Fitting a minibinder to a DNA-binding transcriptional regulator

How does a small protein cover a surface that is both oily and charged? The target here, a DNA-binding transcriptional regulator from the Terrabacteria group, presents a helix on which aromatic rings sit among arginines and small polar side chains. Covering a ring is generally favorable, while stripping water from a charge has a cost that new interactions must repay.

The target sequence, possibly a single domain, is: MLKRRQPVATPRPKSGAPAQTWVTPATTDLFQTIAGLKSPDEAERFFRDLCTIPELHTLAHRWEVAKLLDQGVHYADIAQRTGASTATITRINSWRRFGTGGYRLLLDRRKARSR

Our starting binder, 72 residues long, is: NEEEEEEEIKKAAEKILKELAEIIKKSNLSDEIIKLIIEIAVVLKDWDEDPAQSLRMIRAIFKEIKEEVAKQ

Predicted starting complex, target first:
């Protein structure tokens, strides 16, 4: 069967909605800072200073799993290629499909740019 | 208020889980349905972080479970 685009995630509450207890002025400022990065070089320098090498590898591995899931790669192959556990892959997939739309937004942009 | 909203979120999730339990009792569970049930379980492991987000995700997954059951 033809695989269509991923289902639209449940709309995320707008920024400033009181239901998001994890959001703080510090996290908001960090997201604004990240949104202002202008090149891969700036992003690399900022994240290298901000994160330890293991933290960077963890983030990069999560992104790789999300990309493979979006390509339709089966869980067993993802685990083999990335070392991710089934629980980790399942969590990333649930957020890719039904999270806040963050993975879907960037995965879709990536596909549009490579065309 | 926040306490009332949190209790409503919990009740909504409990209702979904009760409906899911009935589906499990009454339906053949294809591999696709089992995968979706596991997905709900993984979402529930993070419930305490953000119950509202977890509920939204569980609702979406449960809708797919019902669609898969209807195909049988």
């Amino acid at each position: 069967m033809l695989k269509r685009r991923q289902p639209v995630a449940t709309p995320r509450p707008k920024s400033g909605a009181p239901a998001q207890t994890w959001v703080t002025p510090a996290t908001t400022d960090l997201f604004q800072t990240i949104a202002g990065l202008k090149s891969p070089d700036e992003a690399e320098r900022f994240f290298r200073d901000l994160c330890t090498i293991p933290e960077l590898h963890t983030l990069a591995h999560r992104w790789e799993v999300a990309k493979l899931l979006d390509q339709g790669v089966h869980y067993a192959d993802i685990a083999q290629r990335t070392g991710a556990s089934t629980a980790t892959i399942t969590r990333i997939n649930s957020w890719r499909r039904f999270g806040t739309g963050g993975y879907r937004l960037l995965l879709d942009r990536r596909k549009a740019r490579s065309r | 208020n926040e306490e009332e909203e949190e209790e409503e979120i919990k009740k909504a999730a409990e209702k979904i889980l009760k409906e899911l339990a009935e589906i499990i009792k009454k339906s053949n569970l294809s591999d696709e349905i089992i995968k979706l049930i596991i997905e709900i379980a993984v979402v529930l492991k993070d419930w305490d972080e953000d119950p509202a987000q977890s509920l939204r995700m569980i609702r979406a997954i449960f809708k797919e479970i019902k669609e898969e059951v209807a195909k049988q």

Every structure here, and every verdict on binding, is computed rather than measured. The binder meets the target with its second and third helices. Each step makes substitutions in the best binder so far, called the reference, and only an improvement is carried forward.

We begin with V42H+E64W. Binder Val42 rests against target Thr90 and Arg91, while binder Glu64 forms a salt bridge with target Arg97 and touches Phe98. Does this variant lose affinity?

Prediction: Yes, a great deal. The binder shifts: His42 keeps only target Thr90, Trp64 keeps only target Phe98, and binder Lys35 leaves target Tyr75. Lost packing and lost charge pairing may both contribute.

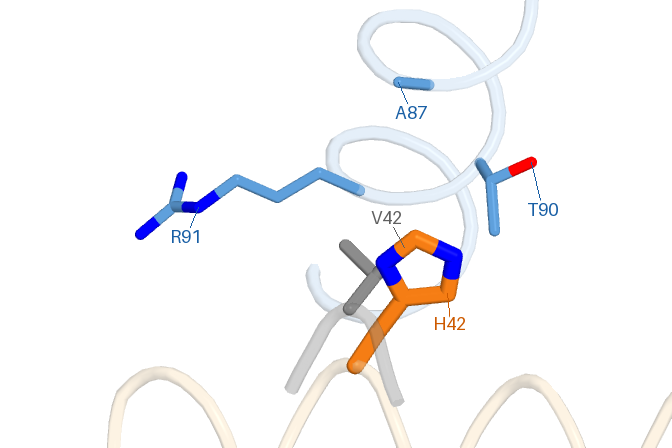
V42H beside target Ala87, Thr90 and Arg91, with the old side chain gray, the new one orange and target residues blue. Only one of the repeated predictions is pictured each time, with dashes for its possible hydrogen bonds; the discussion ignores those that don't recur across predictions.

Consider K35L+E39K in the second helix. Lys35 lies against target Tyr75; Glu39 touches target Thr90 and Ser94 and pairs with Arg97. Which direction does affinity move?

Prediction: Sharply downward. No reliable bound arrangement emerges. A lysine facing target Arg97 may be repelled, though the substitution at 35 could also be responsible.

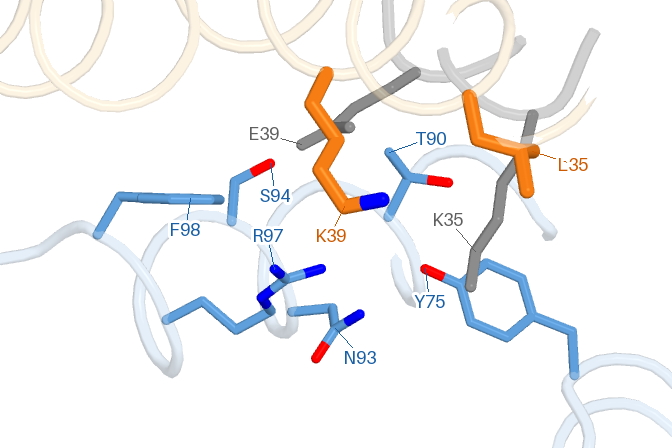
E39K and K35L with target Tyr75, Thr90, Ser94 and Arg97.

E64Y alone replaces the glutamate that meets target Arg97 and Phe98. Does it make the association less stable?

Prediction: Yes, stability falls. Tyr64 still touches target Phe98, but the salt bridge goes, as does the contact of binder Lys35 with target Tyr75. A ring apparently cannot make up for the acid here.

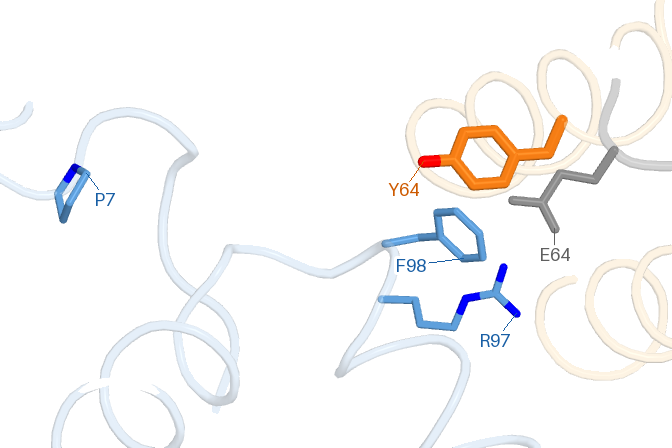
E64Y with target Pro7, Arg97 and Phe98.

D50M alters a binder loop, where Asp50 just grazes target Trp22. Does the variant lose affinity?

Prediction: Yes, affinity is lost. Met50 reaches target Pro7 and Trp95, the binder moves, and its Glu39 gains a hydrogen bond to target Ser94. These added contacts do not explain the loss; perhaps aspartate suits the loop's shape better.

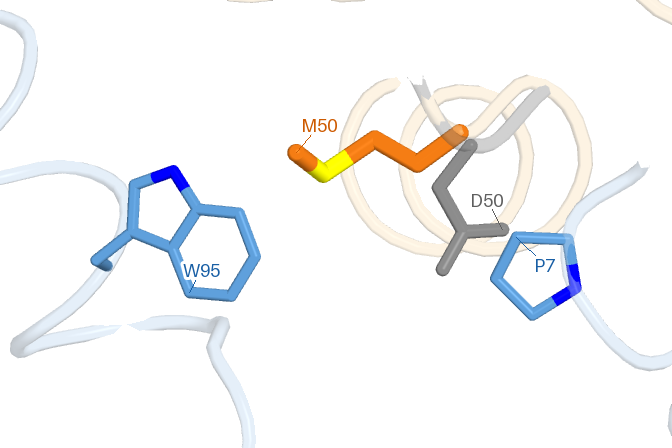
D50M near target Pro7 and Trp95, with the old binder overlaid on the new pose.

E39Q removes the charge from the side chain that meets target Thr90, Ser94 and Arg97. Which way does affinity go?

Prediction: Nowhere; it stays about level. In a shifted pose, Gln39 only brushes its neighbors on the target. The salt bridge from this position therefore seems dispensable. The starting design remains our reference.

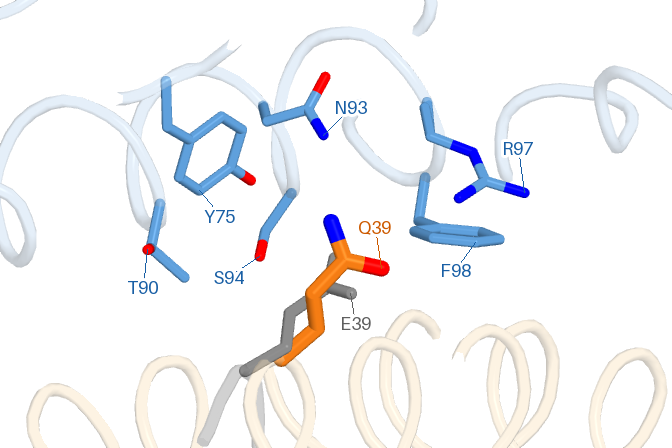
E39Q among target Thr90, Asn93, Ser94, Arg97 and Phe98.

E39M+Q53L replaces that same glutamate along with third-helix Gln53, which lies on target Trp95. Does the association become less stable?

Prediction: No, it becomes more stable, and this variant is the new reference. Met39 settles against target Asn93, Ser94 and Phe98, and Leu53 against target Trp95 and Thr100. As the binder repositions, its Glu32 pairs with target Arg97 and its Leu36 meets target Phe98. Nonpolar side chains plausibly cover the two rings better, but we cannot divide the credit between the substitutions.

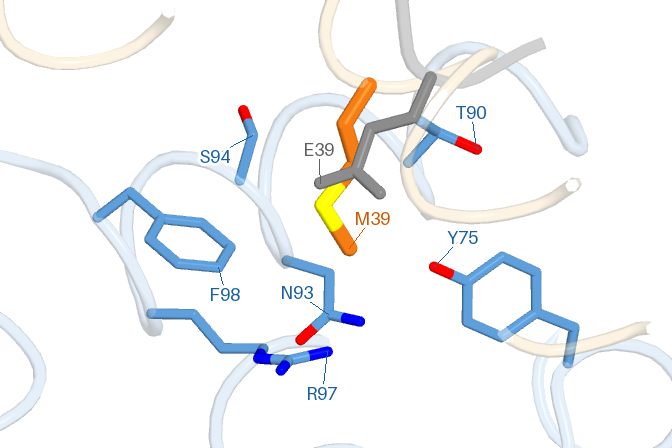
E39M among target Thr90, Asn93, Ser94, Arg97 and Phe98.

N1S+S30T changes two loop residues, neither in lasting contact with the target. Does this variant lose affinity?

Prediction: No, affinity is preserved, and the reference stands. Neither new residue engages the target. Binder Glu64 loses its bridge to target Arg97 at no evident cost, possibly because binder Glu32 now also serves that arginine.

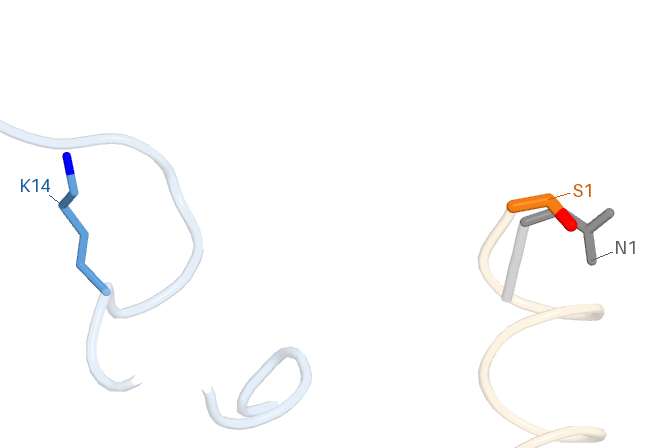
N1S with target Lys14.

Now take V42W+D50L. Val42 sits against target Thr90 and Arg91, and in this reference Asp50 hydrogen-bonds to target Trp22. Which direction does affinity move?

Prediction: Far downward. Trp42 adds target Ala87 to its contacts, and Leu50 leans on target Trp22 without the hydrogen bond. The binder shifts, bringing its Ile38 onto target Thr90 and its Met57 off target Ser94. Excess bulk at 42, the missing hydrogen bond, or both could be the cause.

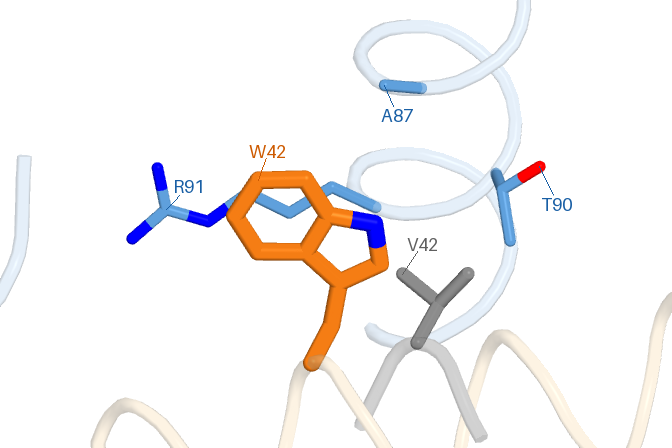
V42W beside target Ala87, Thr90 and Arg91.

L53T+I61W changes the third helix, where Leu53 covers target Trp95 and Thr100 and Ile61 touches target Phe98. Is the association less stable?

Prediction: Yes, much less. Thr53 retains only target Trp95, while Trp61 contacts target Ser94, Arg97 and Phe98 and hydrogen-bonds to the serine. Binder Glu49 gains a bridge to target Arg91, but binder Glu32, Leu36 and Met39 lose target Arg97, Phe98 and Asn93, respectively. The large ring may displace its neighbors, and threonine offers less nonpolar surface.

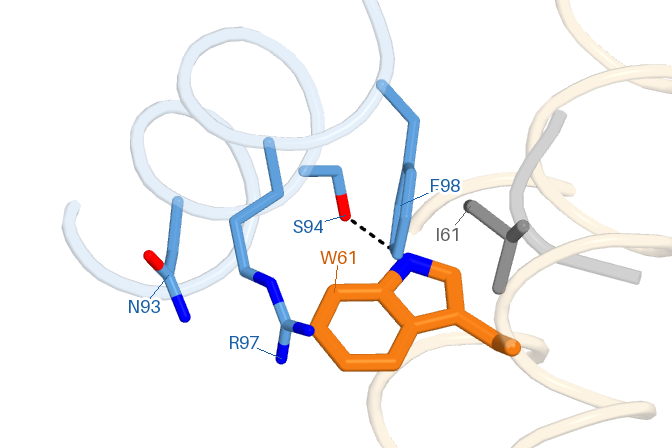
I61W with target Asn93, Ser94, Arg97 and Phe98.

M39G+M57N replaces two methionines. Met39 contacts target Asn93, Ser94 and Phe98; Met57 spans target Ser94, Trp95, Phe98 and Gly99. Is affinity lost?

Prediction: Yes, heavily. The binder can no longer be placed with confidence. Glycine has no side chain and asparagine is short and polar, so together they probably hollow out the middle of the interface.

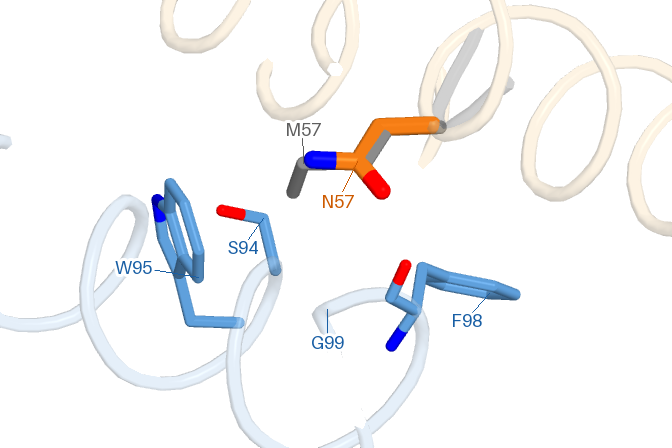
M57N near target Ser94, Trp95, Phe98 and Gly99, with the variant overlaid on the earlier design's pose.

A52F+M57W enlarges Ala52, which has no persistent target contact, and Met57, which lies against target Trp95 and Phe98. Where does affinity go?

Prediction: Steeply downward. Again there is no dependable model of the complex. A rigid tryptophan may not fit where flexible methionine does, although the added phenylalanine could share the blame.

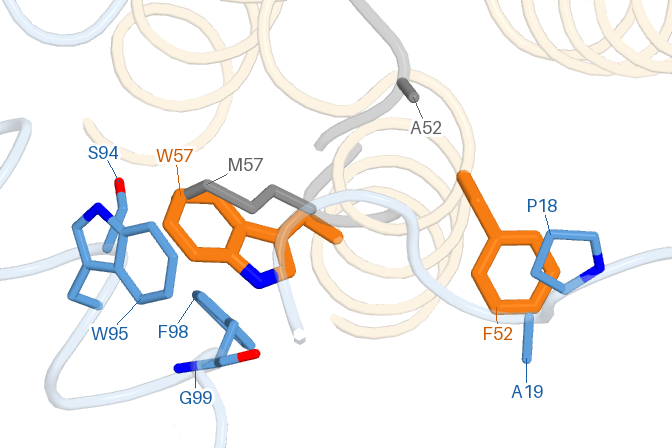
M57W and A52F with target Pro18, Ala19, Trp95 and Phe98.

D50F+L53R replaces the aspartate bonded to target Trp22 and the leucine on target Trp95 and Thr100. Does this make the association less stable?

Prediction: Yes, by a wide margin. Phe50 finds no lasting partner, and Arg53 keeps target Trp95 but loses Thr100. The pair likely suffers from giving up a hydrogen bond and putting charge where leucine supplied nonpolar cover.

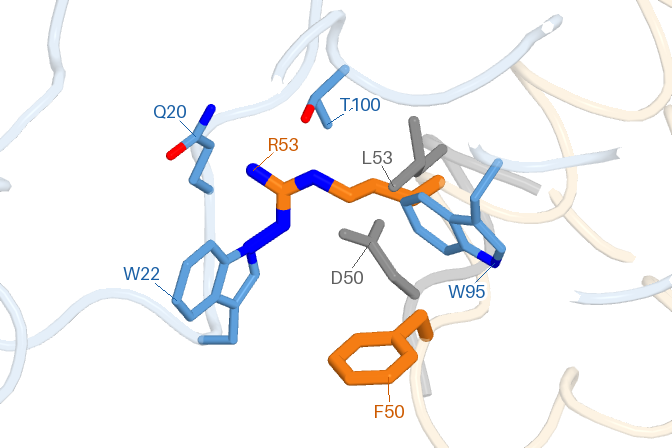
L53R and D50F with target Gln20, Trp22, Trp95 and Thr100.

I38A shortens a second-helix side chain that only skims target Thr90. Does the variant lose affinity?

Prediction: No, it gains affinity, and I38A joins E39M+Q53L in the reference. Ala38 skims the same threonine, so the contacts offer no explanation. Alanine favors helices, and its small size may ease the fit at the rim.

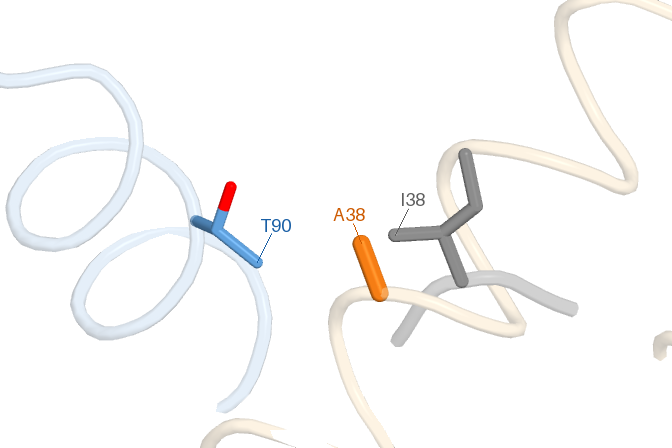
I38A beside target Thr90.

In V43T+I61M, the outgoing Val43 lightly touches target Ser94, and Ile61 rests on target Phe98. Which direction does affinity move?

Prediction: It stays about where it is, so neither substitution is kept. Met61 reaches both target Ser94 and Phe98, and a shift lets binder Arg56 hydrogen-bond to the backbone of target Gly99. Position 61 seems to accept another nonpolar chain of similar size.

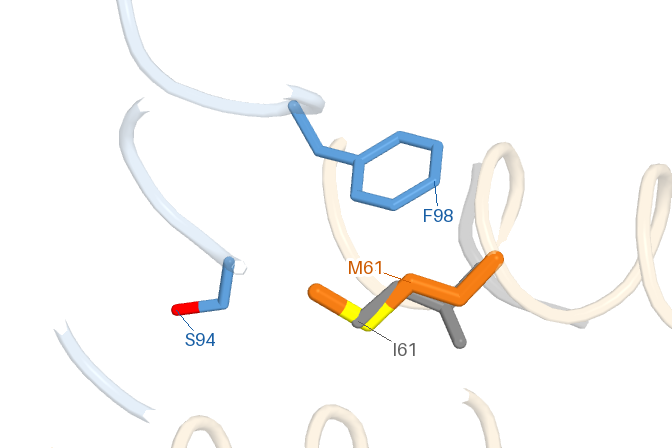
I61M with target Ser94 and Phe98.

K15E+E68K reverses charges in the first and third helices, at residues with no regular target partner. Is the association less stable?

Prediction: No, stability is about the same, and the reference holds. The pose changes, but both residues remain outside the interface, which presumably explains the indifference.

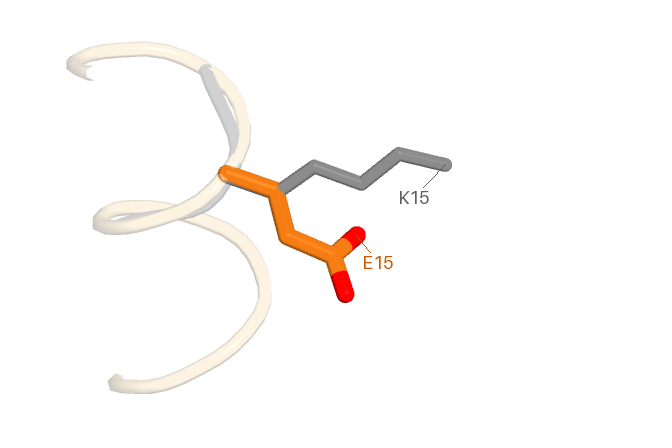
K15E, with the old binder overlaid on the new pose and no target residue near enough to draw.

L53P+I61L replaces the leucine on target Trp95 and Thr100 and the isoleucine on target Phe98. Does this variant lose affinity?

Prediction: Yes, the loss is large. Pro53 hardly reaches target Trp95, while Leu61 keeps target Phe98. The binder shifts, and its Arg56 bonds to the backbone of target Gly99. Proline is the likelier culprit, since it covers less and can distort a helix, but it is not tested alone.

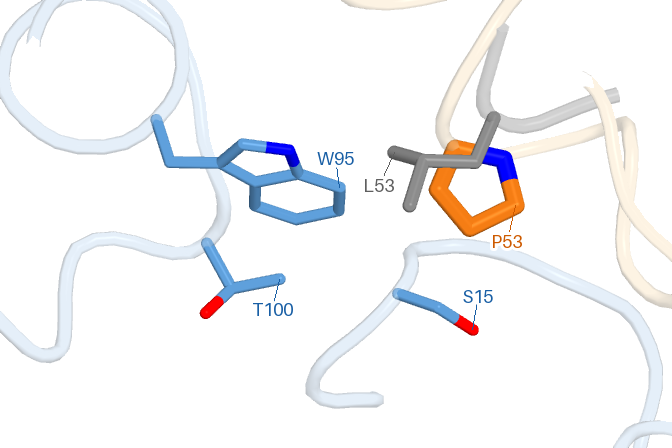
L53P with target Ser15, Trp95 and Thr100.

V43T by itself puts a hydroxyl where valine grazes target Ser94. Which way does affinity move?

Prediction: It essentially stays put, and the substitution is not retained. Thr43 touches that serine just as lightly, suggesting that either similarly shaped residue will do.

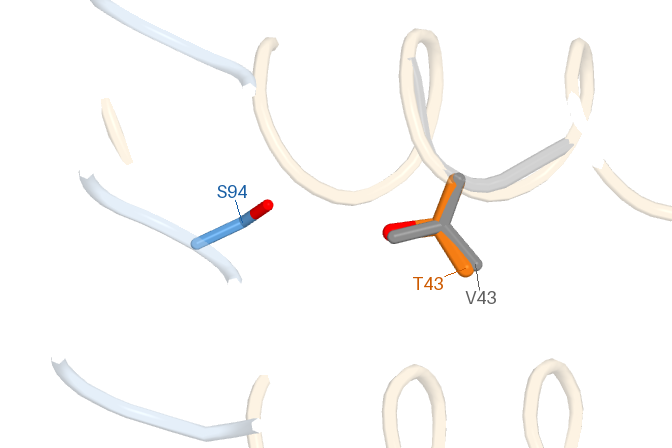
V43T beside target Ser94, with the old binder overlaid on the new pose.

The best design overall carries I38A+E39M+Q53L and is predicted to bind far better than the start, with a confidently modelled interface. Its sequence is: NEEEEEEEIKKAAEKILKELAEIIKKSNLSDEIIKLIAMIAVVLKDWDEDPALSLRMIRAIFKEIKEEVAKQ

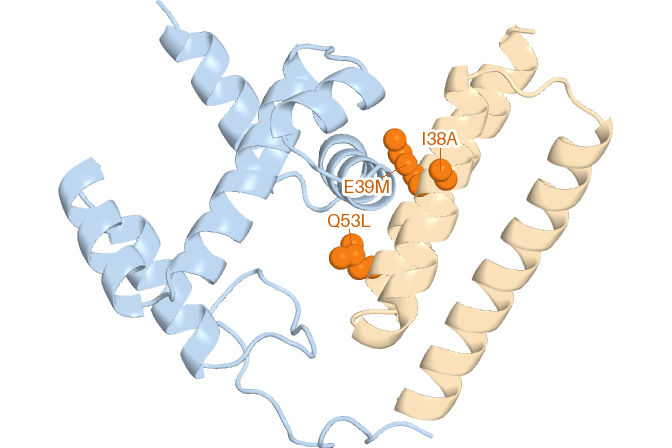
The whole final complex, with the target pale blue, the binder pale orange and side chains that differ from the start as orange spheres.

What, then, does this target want? The predictions favor medium-sized nonpolar side chains around its Trp95 and Phe98. Binder Met57 spans both rings, binder Leu53 covers the tryptophan, and binder Leu36, Met39, Ala60 and Ile61 gather around the phenylalanine, with methionine apparently acceptable at 61.

Around that center, the favored design answers arginines with acids: binder Glu32 and Glu64 face target Arg97, and binder Asp46 faces target Arg91, though positions 32 and 46 are never varied. It also keeps binder Lys35 on target Tyr75, a compact valine at 42, a small alanine at 38 and aspartate at loop position 50.

The predictions disfavor aromatic rings at binder position 64 and oily replacements at 50. On the weaker evidence of paired substitutions, they also warn against bulky rings at 42, 57 and 61, positive charge at 39 or 53, proline at 53, and shrinking the central side chains. Extra contacts alone do not reliably improve predicted binding; the favored side chains cover the target's rings without displacing their neighbors.